Side-chain replacements in a nanobody directed at an HD domain protein

The target is an HD domain-containing protein from Mesorhizobium, and the sequence used may be only one domain of it.

Target sequence: MSIFYRAAKIAEQAHASQHDKTGGPYIDHCRRVVDAVETIDQKVVAYLHDVLEKSEGWSRAKLEEAGFGPTIAAAVDAMTRREGEDYFAFVRRAASNPLALPVKRADLADNIWQSKQIGASTAKYEEALRILDDEFTK

The site is mostly helical, with aromatic and small nonpolar side chains set among charged ones. The binder is a nanobody, numbered sequentially along its chain rather than by an antibody scheme.

Starting nanobody: QVQLVEYGGGSVQAGGYLRLSCVASGSISGIFAMGWYRQAPGKERELVASIYRNGYTYYADSVKGRFTISRDNAKNTVYLQMNSLKPEDTAVYYCAALYTAVNVREYWGQGTQVTVSS

Structure prediction before any mutation:
């Protein structure tokens, strides 16, 4: 089973009963982020990017045990906000990981579009994207 | 750069139908999502429908079951089929696109008037 297919199955199971801010299945948010990035490794990180945050059964170590390796596991960890971490400090930490950077950009873009669909503020996400665009290059 | 042009606005009696089109041109391979928004006099601009590159669609509650968003990739065009139109659907309808390839940007069309009379 390919690492990409394995990531998809883990994300589908982890997010099975979860919803994005529009009320749609959370896994579909992940699939949209997957679609917005280019490389297989980026797509794997995109599938897994919220698994550590939104699932009790997963950790960086468990991702390595599942066969993703340290590079992918580190990128997923970089995409995971830590307890008490300032949001913009988190954004910069995620952007500093080269594999996570394009995934974080795509994730922010989807959150902006979702927020606009429900009339919610996009200010936080737009500032995060400005940080990525001004301080980090593709 | 992405340019968006809306077509198909006009006047119609309540219960009628219209089909809007939005033609995208320029650097369109980076478009992640497209959608239709509307703004009635004295109201804020609101979502009507959106469609993502992977085919996922989202509709405002006020139009579910009456409006359908679709895409023709060969023509780089997004459509809004509006059925069972009501006077409260009267608004300027705007096409929007979210571009994500190099930098995240929004593009907007100029808008097309839809008027539904009783």
């Amino acid at each position: 089973m390919s690492i990409f297919y394995r990531a998809a199955k883990i994300a589908e199971q982890a997010h099975a009963s979860q919803h994005d801010k529009t009320g749609g299945p959370y896994i579909d948010h992940c699939r949209r982020v997957v679609d917005a990035v280019e490389t297989i490794d980026q797509k794997v990180v995109a599938y897994l990017h919220d698994v550590l945050e939104k699932s009790e059964g997963w950790s960086r170590a468990k991702l390595e045990e599942a066969g993703f390796g340290p590079t992918i596991a580190a990128a997923v960890d970089a995409m995971t906000r830590r307890e008490g971490e300032d949001y913009f400090a988190f954004v910069r930490r995620a952007a500093s990981n080269p594999l996570a950077l394009p995934v974080k950009r795509a994730d922010l873009a989807d959150n902006i579009w979702q927020s606009k669909q429900i009339g919610a503020s996009t200010a936080k996400y737009e500032e995060a994207l400005r940080i990525l665009d001004d301080e980090f290059t593709k | 750069q992405v340019q968006l042009v809306e077509y198909g606005g006009g006047s119609v009696q309540a219960g009628g139908y219209l089909r809007l089109s939005c033609v995208a041109s320029g650097s369109i391979s980076g478009i992640f999502a497209m959608g239709w928004y509307r703004q009635a006099p004295g109201k804020e601009r609101e979502l009507v429908a959106s469609i993502y590159r992977n085919g996922y669609t989202y509709y405002a509650d006020s139009v579910k079951g009456r409006f359908t968003i679709s895409r023709d990739n060969a023509k780089n065009t997004v459509y809004l089929q509006m059925n069972s139109l009501k006077p409260e659907d009267t608004a300027v309808y705007y096409c929007a696109a979210l571009y994500t390839a190099v930098n995240v940007r929004e593009y907007w069309g100029q808008g097309t008037q839809v008027t539904v009379s009783s």

All structures and outcomes are computed rather than measured, so each ranking reflects only a predicted change in binding. Each step modifies the best design so far, called the reference, and is compared with it.

At the start, the target's Trp113 is surrounded by the binder's Ala33, Ser50, Tyr52 and Leu98, while the target's Gln117 forms hydrogen bonds with Ser50 and Tyr52. The binder's Phe32 rests against the target's Arg32, Ala36 and Asp110. Salt bridges join binder Arg53 to target Asp35, and binder Glu106 to target Lys116.

The first step changes tyrosine 52 to glutamate, arginine 53 to leucine and asparagine 103 to tyrosine, and the variant ranks far worse. No reliable pose emerges. In the reference, Tyr52 lies against the target's Arg32 and Trp113, and Arg53 holds Asp35 by both charge and a hydrogen bond to its backbone. Glutamate lacks the ring and leucine the charge, so either loss could be responsible.

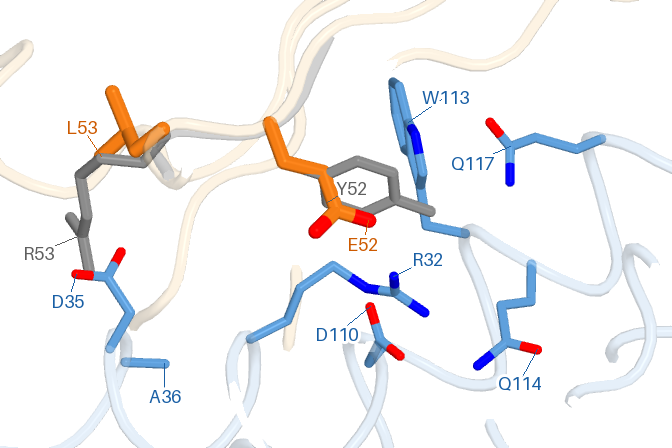
Tyrosine 52 to glutamate and arginine 53 to leucine, overlaid on the earlier pose near target Asp35, Trp113 and Gln117, with old side chains gray, new ones orange and target residues blue. Dashes in these pictures mark polar contacts in a single prediction; the text counts only contacts that most of the models share.

Changing threonine 100 to valine, in CDR3, gives a design that ranks far better and becomes the reference. Threonine only grazes the target's Ala36 and Ala109, whereas valine settles against Ala109, and the backbone of binder Val102 gains a hydrogen bond to target Arg105. The two side chains are nearly the same size, so exchanging a hydroxyl for a methyl probably suits this nonpolar patch.

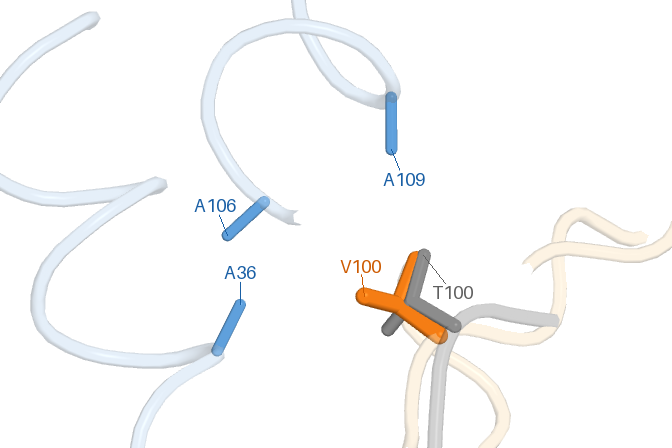
Threonine 100 to valine, with target Ala36, Ala106 and Ala109.

The next step takes phenylalanine 32 to isoleucine, valine 100 to isoleucine and valine 102 to glutamine. It ranks far worse. Ile32 keeps the contact with the target's Ala36 but loses Arg32 and Asp110, and the hydrogen bond to Trp113 passes from binder Ser50 to Tyr52. Positions 100 and 102 keep their contacts, which makes the missing ring the likeliest cause, though it is not tested alone.

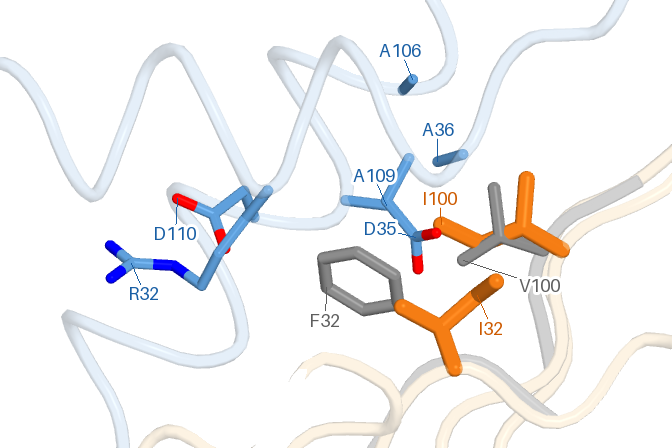
Phenylalanine 32 to isoleucine and valine 100 to isoleucine, with target Arg32, Ala36, Ala109 and Asp110.

With phenylalanine 32 to glycine, serine 50 to valine and tyrosine 56 to phenylalanine, the design ranks far worse and cannot be placed with confidence. Glycine removes the ring at 32 altogether, and valine cannot make the hydrogen bonds that Ser50 forms with the target's Trp113 and Gln117. Tyr56 has only marginal contacts, so its hydroxyl seems the least of the losses.

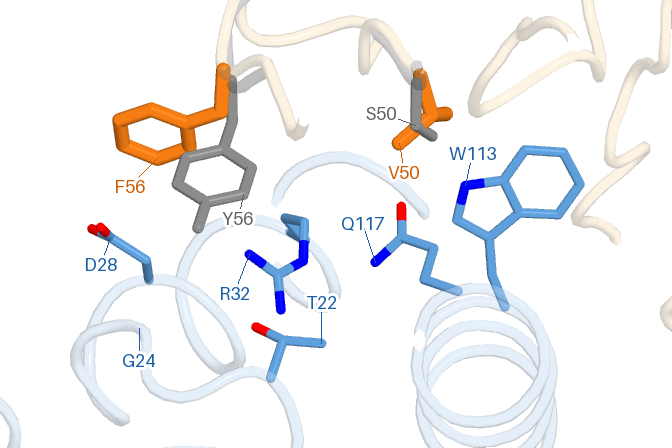
Tyrosine 56 to phenylalanine and serine 50 to valine, overlaid on the earlier pose near target Asp28, Arg32, Trp113 and Gln117.

Glycine 35 to serine, made alone, ranks far worse and yields no dependable pose. Gly35 scarcely meets the target's Trp113, so its contacts do not explain the result. There may be no room for a side chain here.

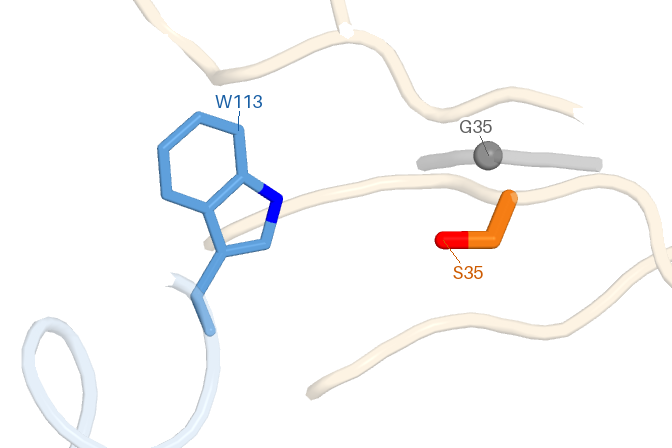
Glycine 35 to serine, beside target Trp113.

A variant combining leucine 98 to isoleucine, valine 102 to tyrosine and valine 104 to phenylalanine ranks far worse. Its position on the target is unresolved. In the reference, Leu98 fits against the target's Ala109 and Trp113, and Val104 against Arg105, Ala109 and Leu129. Altered branching and two added rings could crowd this surface, but their effects cannot be separated.

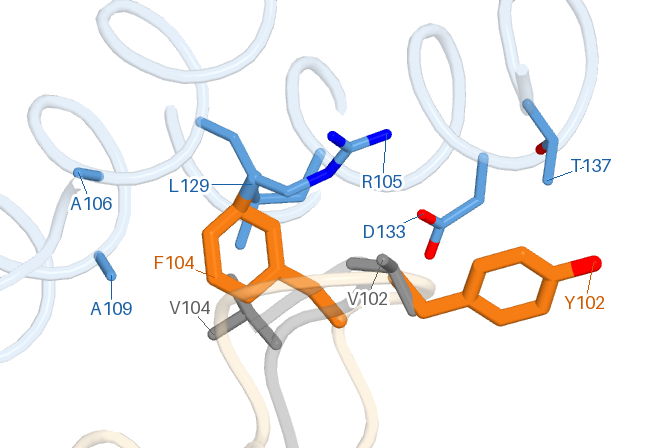
Valine 104 to phenylalanine and valine 102 to tyrosine, with target Arg105, Ala109, Leu129 and Asp133.

When alanine 96 goes to valine and leucine 98 to tyrosine, the design ranks far worse. Both original residues touch the target's Trp113, but the variant adopts a different pose, in which Val96 has no consistent contact and Tyr98 meets target Pro98. The larger side chains may not fit around the tryptophan.

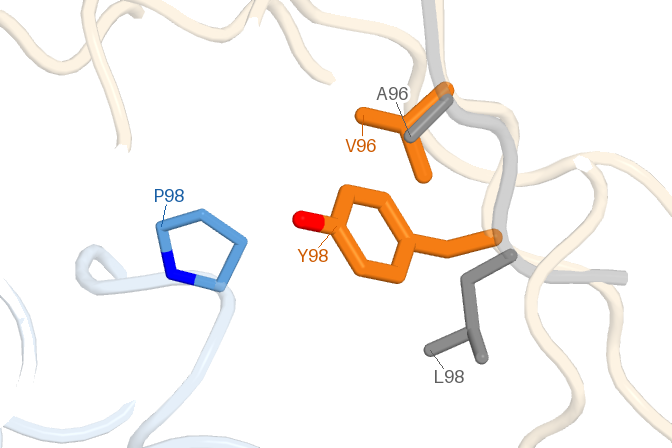
Leucine 98 to tyrosine and alanine 96 to valine, with the old binder overlaid on the new pose near target Pro98.

Asparagine 54 to serine, alanine 101 to proline and asparagine 103 to arginine together rank far worse. Ser54 still lies against the target's Asp35, Arg103 reaches Asp133 and Thr137, and Pro101 gives up only a faint contact with target Arg105. These contacts hardly account for the drop, although proline may distort the CDR3 backbone.

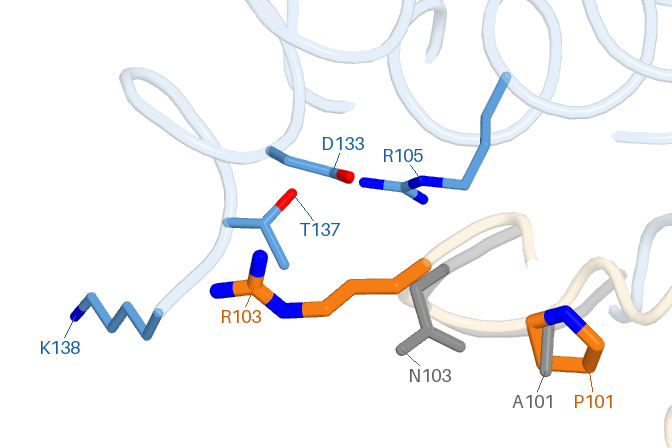
Asparagine 103 to arginine and alanine 101 to proline, with target Arg105, Asp133 and Thr137.

The single replacement of tyrosine 52 to histidine ranks far worse. Histidine stays against the target's Arg32 and Trp113 but makes no hydrogen bond to Gln117. Binder Ser50 also loses its bond to Gln117, Arg53 its bond to the Asp35 backbone, and Phe32 exchanges target Arg32 for Ala109. New contacts from binder Tyr37 and Leu47 to Lys116 do not compensate. Tyrosine's length and hydroxyl appear to hold the surrounding network in register.

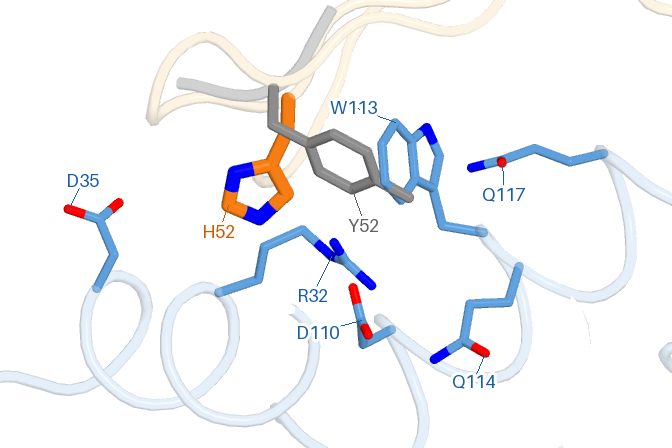
Tyrosine 52 to histidine, with target Arg32, Asp35, Trp113 and Gln117.

Pairing leucine 98 to aspartate with glutamate 106 to tyrosine produces a design that ranks far worse, with no trustworthy pose. In the reference arrangement, aspartate would put a charge against the target's Ala109 and Trp113, and tyrosine would forfeit the salt bridge to Lys116. Either could be costly.

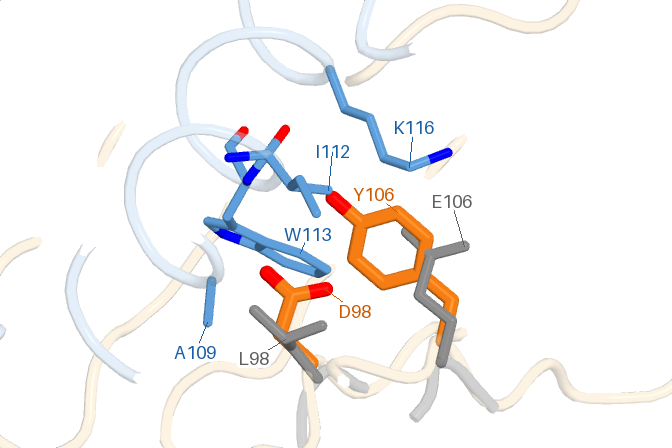
Glutamate 106 to tyrosine and leucine 98 to aspartate, overlaid on the earlier pose near target Ala109, Trp113 and Lys116.

In CDR2, tyrosine 56 to glutamine with tyrosine 58 to tryptophan ranks better, and both replacements enter the reference. Where Tyr56 only brushes the target, Gln56 lies against Asp28 and Arg32 and forms a hydrogen bond with the latter. A flexible amide plausibly suits these charged neighbours better than a ring. Trp58 keeps the contact with target Gln117 but leaves Thr22. The binder's framework residue Leu47 now also meets Trp113 and Lys116, while Glu106 loses its close packing with Lys116.

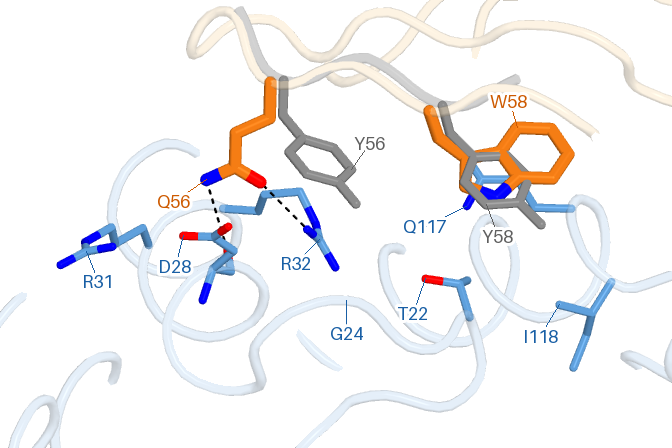
Tyrosine 56 to glutamine and tyrosine 58 to tryptophan, with target Thr22, Asp28, Arg32 and Gln117.

The following step introduces tyrosine 52 to lysine, asparagine 54 to histidine and alanine 96 to valine, and ranks far worse. The pose is uncertain. Lysine removes the ring at 52 and would bring a positive charge near the target's Arg32. The other replacements add bulk beside Asp35 and Trp113 and may share the blame.

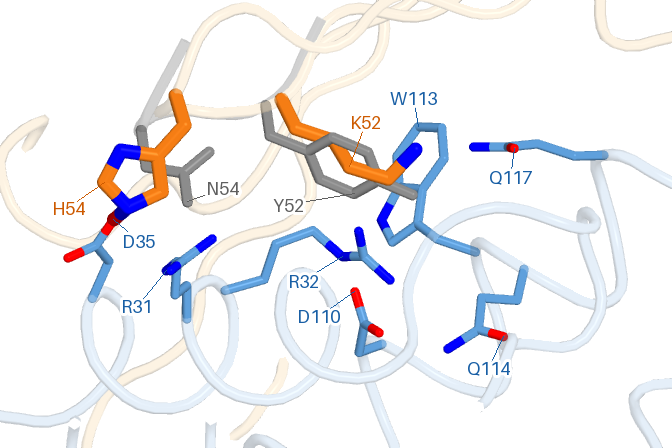
Tyrosine 52 to lysine and asparagine 54 to histidine, with target Arg32, Asp35, Trp113 and Gln117.

On its own, serine 50 to aspartate ranks far worse, and no convincing complex is predicted. Serine's small hydroxyl bonds to both Trp113 and Gln117 of the target. A larger, charged group probably cannot be buried in the same space.

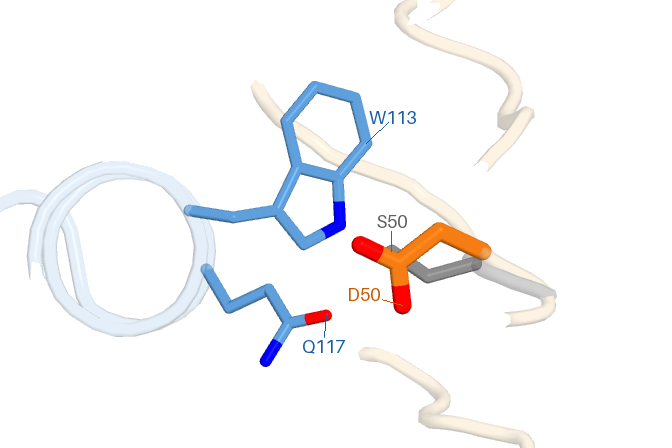
Serine 50 to aspartate, overlaid on the earlier pose near target Trp113 and Gln117.

Methionine 34 to threonine with tryptophan 58 to phenylalanine leaves the ranking about level, and neither is retained. Position 34 remains at the fringe of the target's Trp113, while Phe58 keeps Gln117 and regains Thr22. Position 58 thus seems tolerant of different rings, which suggests, without proving, that Gln56 supplied the earlier gain.

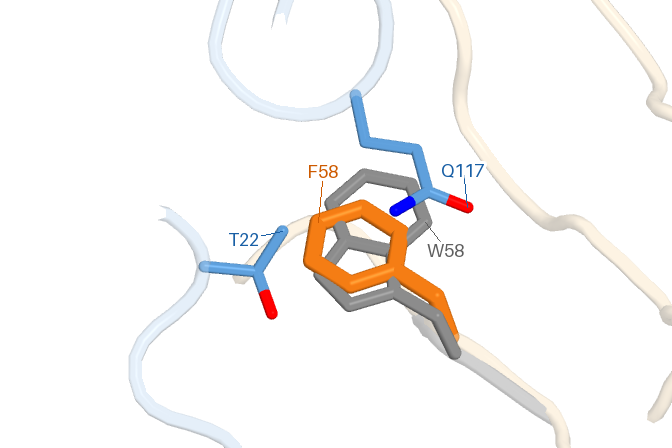
Tryptophan 58 to phenylalanine, with target Thr22 and Gln117.

With alanine 33 to valine, alanine 101 to glycine and asparagine 103 to arginine, the design ranks better and all three are kept. Val33 stays against the target's Trp113, and Gly101 remains peripheral. Unlike the asparagine, Arg103 reaches Thr137 and forms a salt bridge with Asp133, which also pairs with the binder's own Arg105. Binder Val100 shifts from target Ala109 to Ala106. The charge pairing is an attractive explanation, but Arg103 also appears in the Pro101 variant that ranks far worse, so any benefit seems to depend on the accompanying residues.

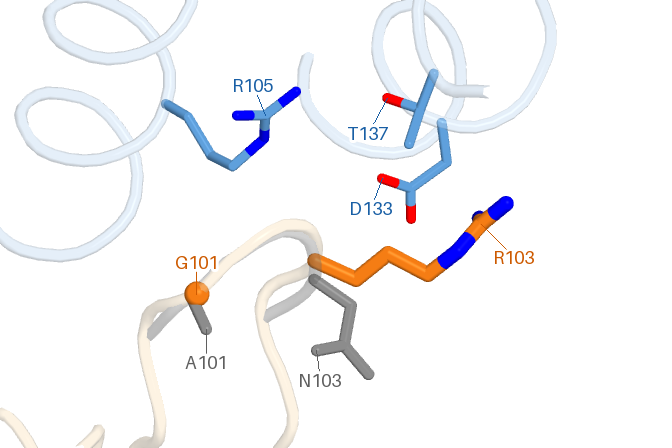
Asparagine 103 to arginine and alanine 101 to glycine, with target Arg105, Asp133 and Thr137.

This design is the best overall. It carries Val33, Gln56, Trp58, Val100, Gly101 and Arg103, ranks far better than the start, and has a confidently predicted interface.

Final nanobody: QVQLVEYGGGSVQAGGYLRLSCVASGSISGIFVMGWYRQAPGKERELVASIYRNGQTWYADSVKGRFTISRDNAKNTVYLQMNSLKPEDTAVYYCAALYVGVRVREYWGQGTQVTVSS

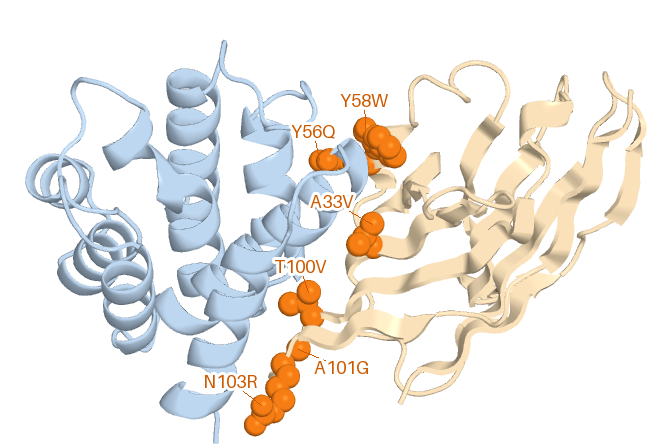
The final complex, with the target pale blue, the binder pale orange and side chains that differ from the start as orange spheres.

The predictions favor a binder that encloses the target's Trp113 and forms hydrogen bonds with Gln117. The clearest requirements are serine at binder position 50, tyrosine at 52 and glycine at 35, together with valine rather than threonine at 100, facing the target's alanines. Evidence from combined replacements also supports phenylalanine at 32, leucine at 98 and valine at 104, while several rings serve at 58. Around this core, the favored design matches the target's charges, with Arg53 at Asp35, Gln56 at Asp28 and Arg32, Glu106 at Lys116, and binder Arg103 and Arg105 at Asp133. The changes to avoid are charge at 50 or 98, added bulk at 35, 96, 98 or 104, loss of the rings at 32 and 52, and possibly proline at 101.